Stepwise mutation of a nanobody against an ABM domain-containing protein

Target, an ABM domain-containing protein from Alphaproteobacteria (possibly one domain of it): MSKPIIETVTFKLNDNVTRADFVAAAKKMSPWVESREGFIHRRLSCGEDGTWIEHIHWANMDAAKAAAAEIGNAPGNANFLSAIN

Starting nanobody (VHH): DVQLVESGGGLVQPGGSLRLSCAASGFTFSNYLLGWFRQAPGKEREFIGAISGNSIYKYYEVSEKGRFTISRDNSKNTLYLQMNSLRPEDTAVYYCAAWHIFTGTPDNEYWGQGTLVTVSS

Computed backbone of the complex, before any changes:
Amino acid sequence: MSKPIIETVTFKLNDNVTRADFVAAAKKMSPWVESREGFIHRRLSCGEDGTWIEHIHWANMDAAKAAAAEIGNAPGNANFLSAIN
Amino acid sequence: DVQLVESGGGLVQPGGSLRLSCAASGFTFSNYLLGWFRQAPGKEREFIGAISGNSIYKYYEVSEKGRFTISRDNSKNTLYLQMNSLRPEDTAVYYCAAWHIFTGTPDNEYWGQGTLVTVSS
Repeated sequence: MSKPIIETVTFKLNDNVTRADFVAAAKKMSPWVESREGFIHRRLSCGEDGTWIEHIHWANMDAAKAAAAEIGNAPGNANFLSAIN
Repeated sequence: DVQLVESGGGLVQPGGSLRLSCAASGFTFSNYLLGWFRQAPGKEREFIGAISGNSIYKYYEVSEKGRFTISRDNSKNTLYLQMNSLRPEDTAVYYCAAWHIFTGTPDNEYWGQGTLVTVSS
């Protein structure tokens, strides 16, 4: 009924966040995001200029909105959320 | 008074481009997720894309990936939809909408009246 959507997040890391620490934070977040209803796929990449891009495929926009509403309530997500600018 | 007013619709040939605008007033623009929907004759309204207040989060329906770009200018309280490589099946009335997605806030959903886009040779 609803069509799948792609959530695109484009960002730079805050000062004093290393690539290694950020990758670890992203991995710590994985169990939470992968358990969200409607989750299909997540890809994280970084370009040569230090710009990060995260793509998340969701079954529909309602799934993406529900996840966005709860993302700050999961303690394992804190390092990821605090690292991006 | 919350108002969302779309503009920029019209007749365009297949393969052409069009930029839609949505002027917003009556709320703190940067606090809302803004989005575009469309409704073709005889079809249900369908989601096109959305963009967060700080423009970091963008959402697109998968089949429109690469042809449509959503953006916003908070200094002008305006949402945009850039449409490229237009096809006759893109013919529809295009609506902008505004809503909250965060838990604990009453869901306030506002809609514009729409702007007609016709793609025809």

The site comprises the target's N-terminal segment, K3 to T10, which is mostly a β-strand, and a neighbouring helix bearing M61 and A64. Binder residues 56, 58, 60 and 62, in CDR2 and the framework after it, form backbone hydrogen bonds with target T10, T8, I6 and P4, respectively. Binder F47 rests on target I5 and M61.

None of these nanobodies has been made or assayed, and all structures and outcomes are computed. Numbering is sequential along each chain and follows no antibody scheme. Residues belong to the binder unless marked as the target's.

Step 1 applies A50->R/I56->L, both in CDR2, to the starting design. A50 grazes target M61, and I56 pairs by its backbone with target T10. The pair is predicted to be deleterious, and no reliable pose emerges. Arginine may be too large for the space beside target M61, although this step alone cannot separate the two mutations.

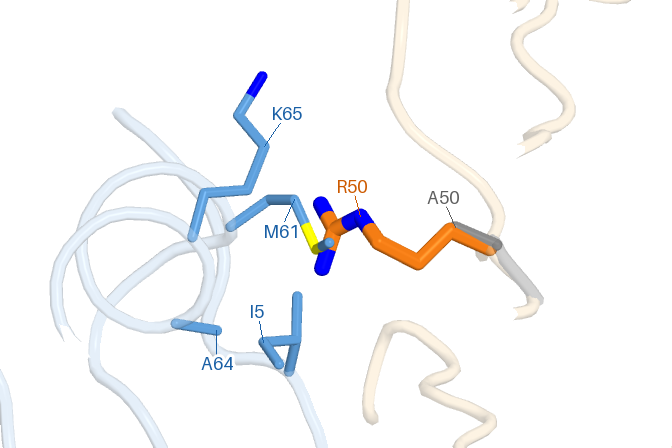
A50->R laid onto the earlier pose, with the old side chain in gray, the new one in orange and target I5, M61, A64 and K65 in blue. Dashes in these pictures mark polar contacts in a single prediction; the text counts only contacts that most of the models share.

Step 2 makes I56->L alone, at the residue paired with target T10. The effect is predicted to be neutral, so the starting design remains the current lead. Leucine keeps the backbone bond and touches target N85, while L33 settles against target K65. This tolerance points to R50 as the likely liability in step 1.

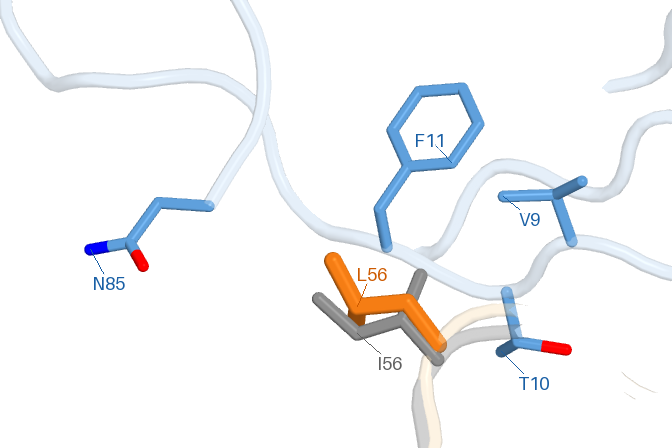
I56->L beside target V9, T10, F11 and N85.

Step 3 introduces K58->T in CDR2, where lysine bonds through its backbone to target T8. The variant is predicted to bind more tightly and becomes the current lead. The backbone bond persists, and E109 gains a salt bridge with target K65. Threonine, being β-branched, favors an extended backbone and may steady the strand pairing.

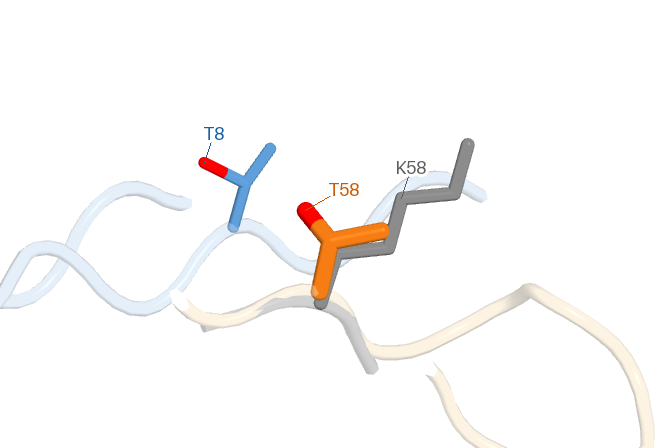
K58->T opposite target T8.

Step 4 changes the same partner of target T8 by T58->I. The modelled interface deteriorates, and threonine stays. Isoleucine preserves the backbone bond, but F102 in CDR3 loses contact with target A68. Both side chains are β-branched, so the smaller size or the hydroxyl of threonine may matter in this background.

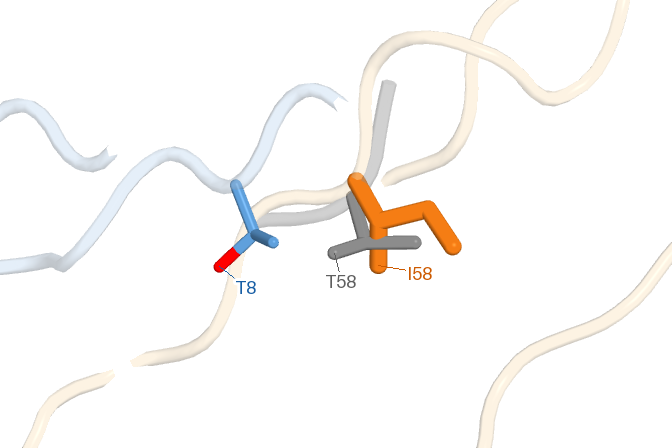
T58->I opposite target T8.

Step 5 combines I56->M/W99->E. I56 has only its backbone bond to target T10, and W99 in CDR3 lies against target K65. The combination is superior by the score, and both mutations are carried forward. M56 keeps the bond and adds contacts with target V9 and I84, and Y57 packs against target E7. E99 has no steady partner, and the salt bridge from E109 to target K65 disappears. Flexible methionine plausibly reaches a hydrophobic patch that isoleucine misses, but neither mutation can be credited alone.

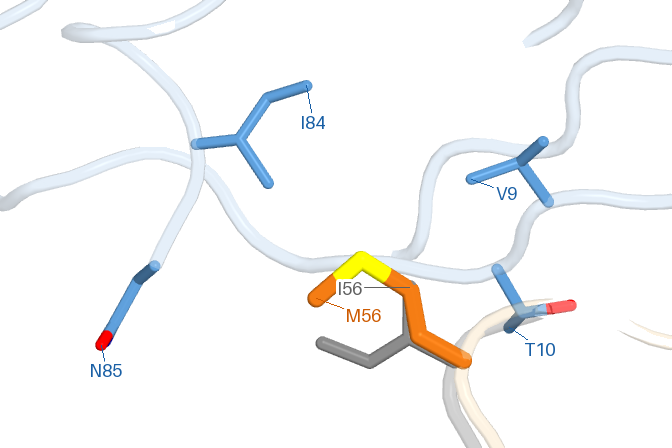
I56->M with target V9, T10, I84 and N85.

Step 6 makes Y59->N/T103->Y. Y59 in CDR2 contacts target I5, E7, M61 and A64, whereas T103 in CDR3 has no consistent contact. Binding is predicted to be far weaker, and the pair is discarded. The variant cannot be placed with confidence. The likelier cause is loss of the ring at 59, which spans the target's strand and helix as a small polar asparagine could not.

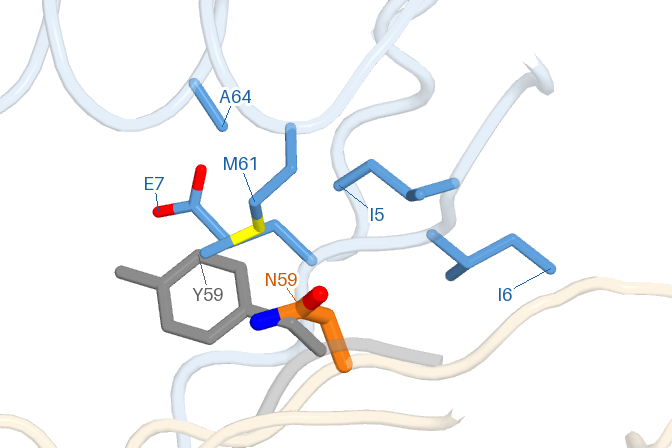
Y59->N laid onto the earlier pose, among target I5, I6, E7, M61 and A64.

Step 7 introduces M56->R/F102->S/T103->R. M56 touches target V9 and I84 and pairs with target T10, while neither CDR3 residue holds a steady contact in the current lead. The score is essentially unchanged, and the lead stands. R56 retains target V9 and T10, gives up target I84 and hydrogen-bonds to the backbone of target N85. S102 and R103 remain unengaged. The long aliphatic stem of arginine may substitute for methionine.

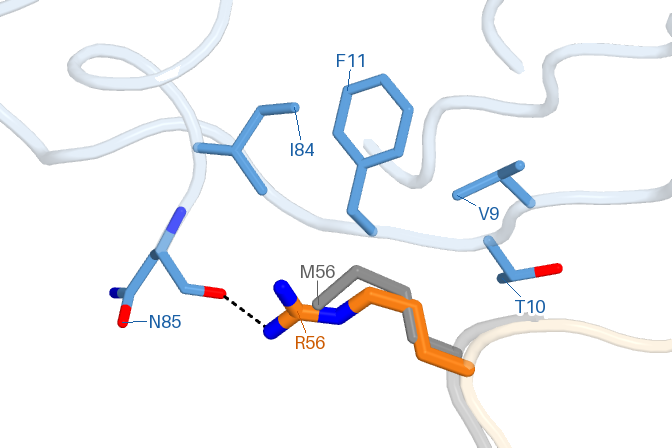
M56->R with target V9, T10, F11, I84 and N85.

Step 8 pairs L33->V/F102->W. L33 in CDR1 only brushes target K65, and F102 has no regular partner. The variant is inferior by the score and is dropped. V33 makes no steady contact, while W102 lies against target M61, K65 and A68. These added contacts do not explain the result, and they show that more packing need not improve a prediction.

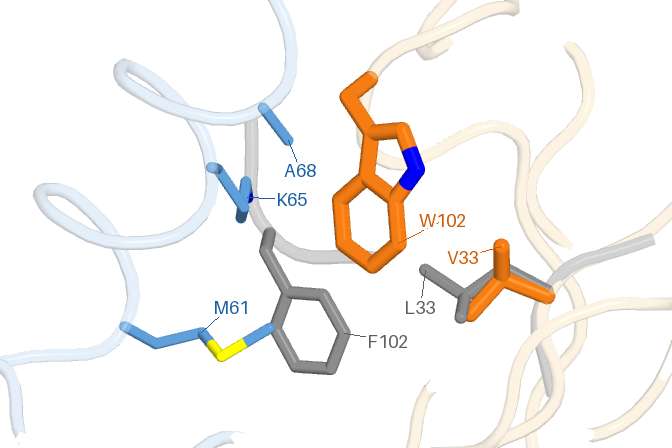
L33->V/F102->W near target M61, K65 and A68, with the old binder laid onto the new pose.

Step 9 applies A50->W/Y59->R. A50 lightly touches target M61, and Y59 covers target I5, E7, M61 and A64. The modelled interface deteriorates sharply, and neither mutation is kept. No dependable pose is found. Tryptophan probably crowds a space suited to alanine, and arginine would bring charge to a largely nonpolar patch, so either could be responsible.

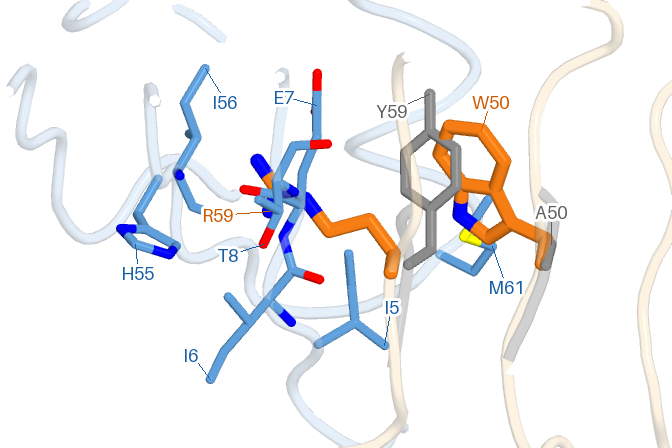
A50->W/Y59->R laid onto the earlier pose, near target I5 to T8 and target H55, I56 and M61.

Step 10 makes the single mutation M56->S, at the residue that contacts target V9 and I84 and pairs with target T10. It is predicted to be strongly deleterious, so methionine remains. The binder has no well-defined placement. Serine offers the same backbone groups, which suggests that this end of the pairing also needs a sizeable nonpolar surface to pack against the target or shield the hydrogen bond.

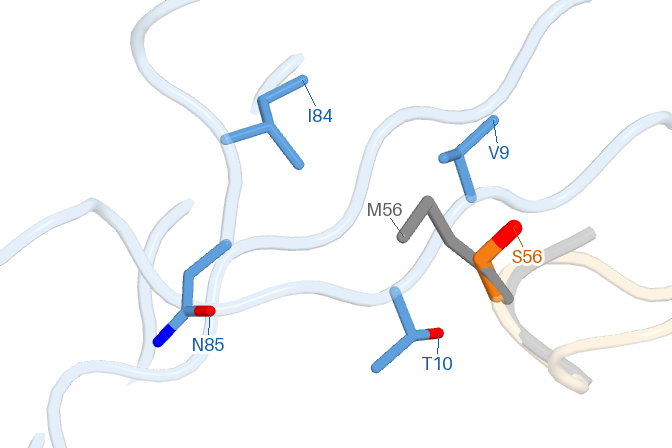
M56->S laid onto the earlier pose, beside target V9, T10, I84 and N85.

Step 11 introduces T58->V/Y59->I. T58 pairs with target T8, and Y59 sits on target I5, E7, M61 and A64. The variant is predicted to bind much more weakly and is set aside. Its pose is uncertain. Since valine closely matches threonine in shape, suspicion falls mainly on position 59, where a branched aliphatic group may be a poor substitute for a flat ring.

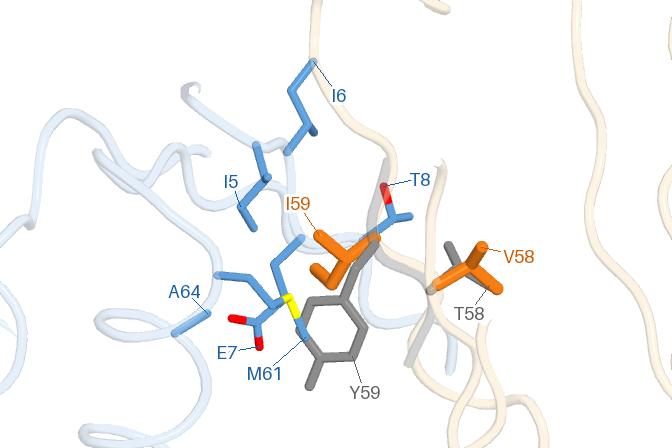
T58->V/Y59->I laid onto the earlier pose, with target I5 to T8, M61 and A64.

Step 12 combines M56->E/Y57->M in CDR2. The M56 side chain meets target V9 and I84, and Y57 lies over target E7 and V9. The pair is far inferior by the score, leaving the current lead in place. No convincing pose results. A carboxylate beside hydrophobic residues is probably unfavorable, and removing the ring at 57 may add to the cost.

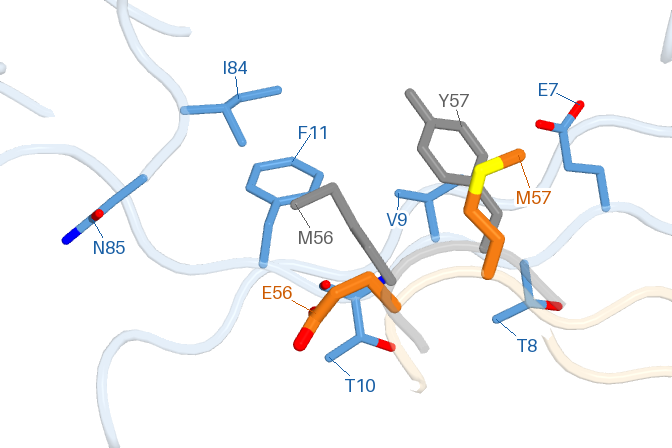
M56->E/Y57->M with target E7 to F11, I84 and N85.

Step 13 makes Y57->R/T105->P. Y57 contacts target E7 and V9, and T105 in CDR3 has no stable contact. The change is predicted to be beneficial, and this variant becomes the current lead. R57 preserves both contacts and adds a salt bridge to target E7, although M56 no longer packs against target V9 and I84. Arginine seems well matched here, with a stem for the valine and a charged tip for the glutamate. P105 makes no steady contact but could contribute by stiffening its loop.

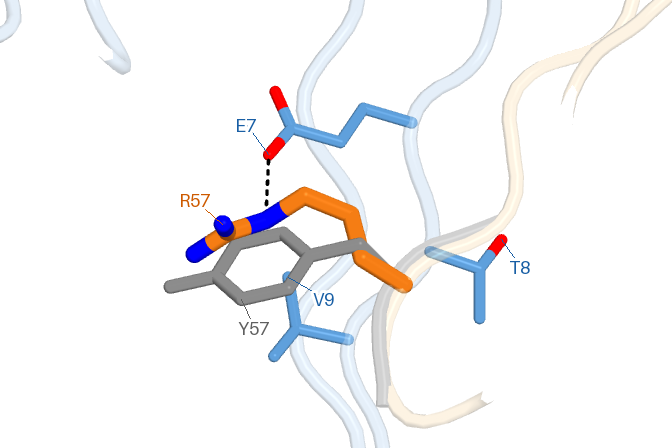
Y57->R over target E7, T8 and V9.

Step 14 applies N31->G/T58->I/P106->G. T58 is the backbone partner of target T8, while N31 in CDR1 and P106 in CDR3 lack steady contacts. The set is predicted to be neutral and is not adopted. I58 keeps the backbone bond, and neither glycine engages the target. The cost of isoleucine seen in step 4 appears to be absent or offset here.

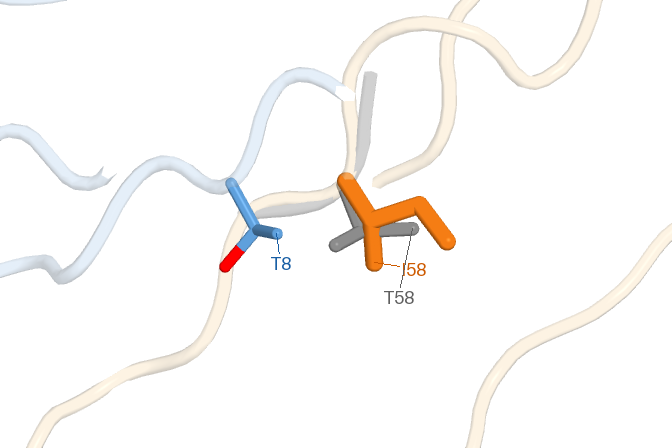
T58->I in the step 14 variant, beside target T8.

Step 15 makes only T58->I/P106->G, changing the partner of target T8 and the unengaged proline. The modelled interface neither improves nor deteriorates, and the lead is retained. Contacts at both positions are as before. Comparison with step 14 suggests that the mutation at 31 matters little.

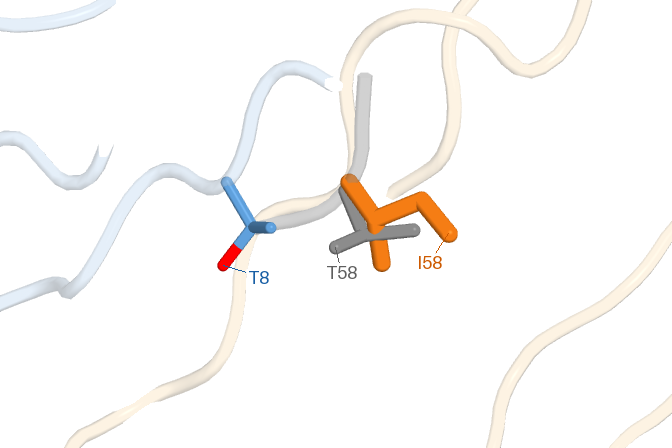
T58->I in the step 15 variant, beside target T8.

Step 16 takes the pair N31->G/T58->I, of which only T58 contacts the target, at its T8. Predicted binding is again about the same, with no change of lead. The backbone bond survives, and G31 finds no partner. Neither glycine is individually required for I58 to be tolerated, so the mutations acquired since step 4 may have made this position more permissive.

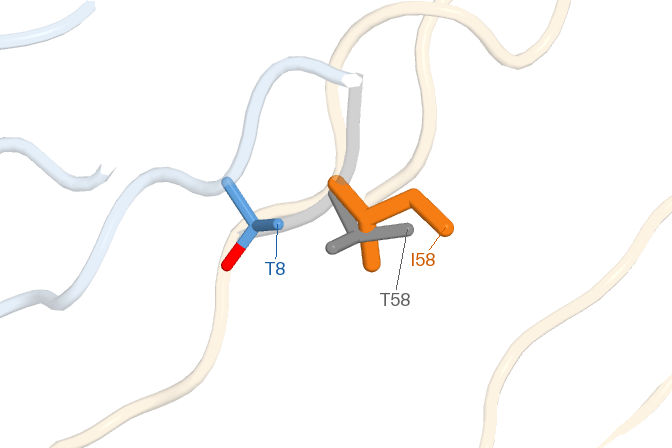
T58->I in the step 16 variant, beside target T8.

Step 17 introduces M56->E alone. In the current lead, M56 holds only its backbone bond with target T10. The variant is predicted to bind more weakly and is rejected. E56 makes the same bond, so the contacts do not account for the difference. One possible cost is partial desolvation of a negative charge near target V9 and I84.

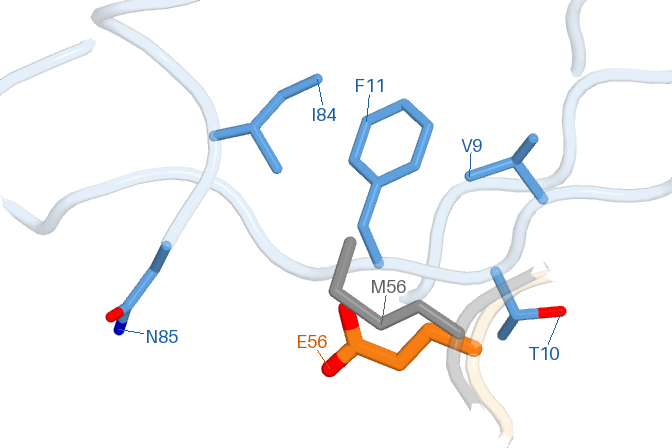
M56->E with target V9, T10, F11, I84 and N85.

Step 18 combines R57->Y/Y59->F/P106->A. R57 contacts target V9 and forms a salt bridge with target E7, Y59 touches target I5, E7, M61 and A64, and P106 has no steady partner. The set is predicted to be deleterious and is not kept. Y57 retains only target V9, which M56 also regains. F59 reproduces the tyrosine's contacts, and A106 stays unengaged. The lost salt bridge is the simplest explanation, though the other two mutations may contribute.

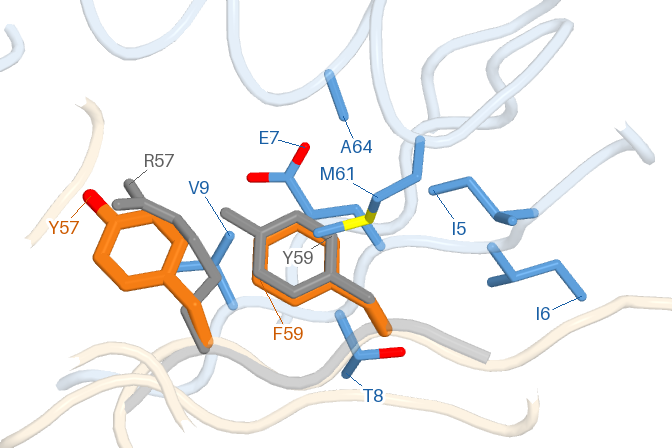
R57->Y/Y59->F with target I5 to V9, M61 and A64.

Step 19 applies T58->I/P106->G/N108->P. T58 pairs with target T8, and neither CDR3 residue has a consistent contact. The modelled interface improves, and all three mutations are retained. I58 keeps its backbone bond, and G106 now hydrogen-bonds through its backbone to target D62 and K65. P105 comes to rest on target D62 and A66, and F102 on target A69. The only difference from the neutral step 15 is P108, which itself has no steady contact. It probably shapes CDR3 to lie along the target helix, perhaps helped by the flexibility of G106.

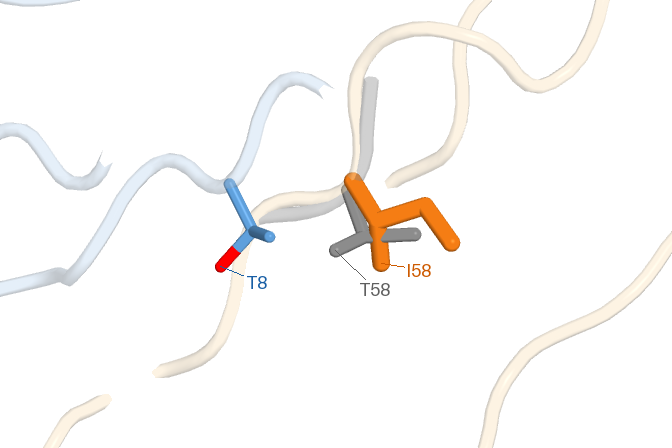
T58->I in the step 19 variant, beside target T8.

The best design overall is that of step 19, which differs from the start by I56->M/Y57->R/K58->I/W99->E/T105->P/P106->G/N108->P. It is far superior to the starting design by the score, and its interface is predicted with confidence. In this model E99 forms a salt bridge with target K65, which L33 also touches. In the framework, E46 forms a salt bridge with target K3, and E44 hydrogen-bonds to the backbone of target M1.

Final nanobody: DVQLVESGGGLVQPGGSLRLSCAASGFTFSNYLLGWFRQAPGKEREFIGAISGNSMRIYYEVSEKGRFTISRDNSKNTLYLQMNSLRPEDTAVYYCAAEHIFTGPGDPEYWGQGTLVTVSS

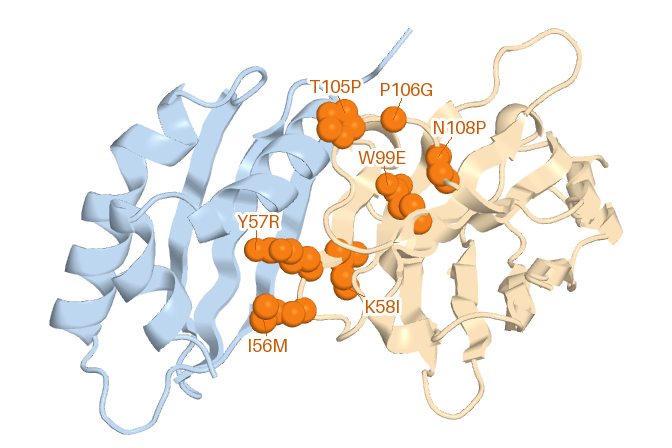
The whole final complex, with the target in pale blue, the binder in pale orange and the side chains that differ from the start as orange spheres.

Against this target, the predictions favor a binder whose residues 56, 58, 60 and 62 pair by their backbones with the N-terminal segment, supported by F47 and an aromatic ring at 59 between the target's strand and helix. Position 56 suits a sizeable side chain with an aliphatic portion, such as methionine, leucine, isoleucine or arginine. Arginine at 57 appears to complement target E7 and V9. At 58, threonine is preferred to lysine, and isoleucine is tolerated only in the later backgrounds. In CDR3, the favored arrangement places glutamate at 99 near target K65 and combines P105, G106 and P108 to bring the loop against the helix.

The predictions disfavor serine or glutamate at 56. They also argue against bulky residues at 50, non-aromatic residues at 59 and the pair L33->V/F102->W, although that evidence comes from combined mutations.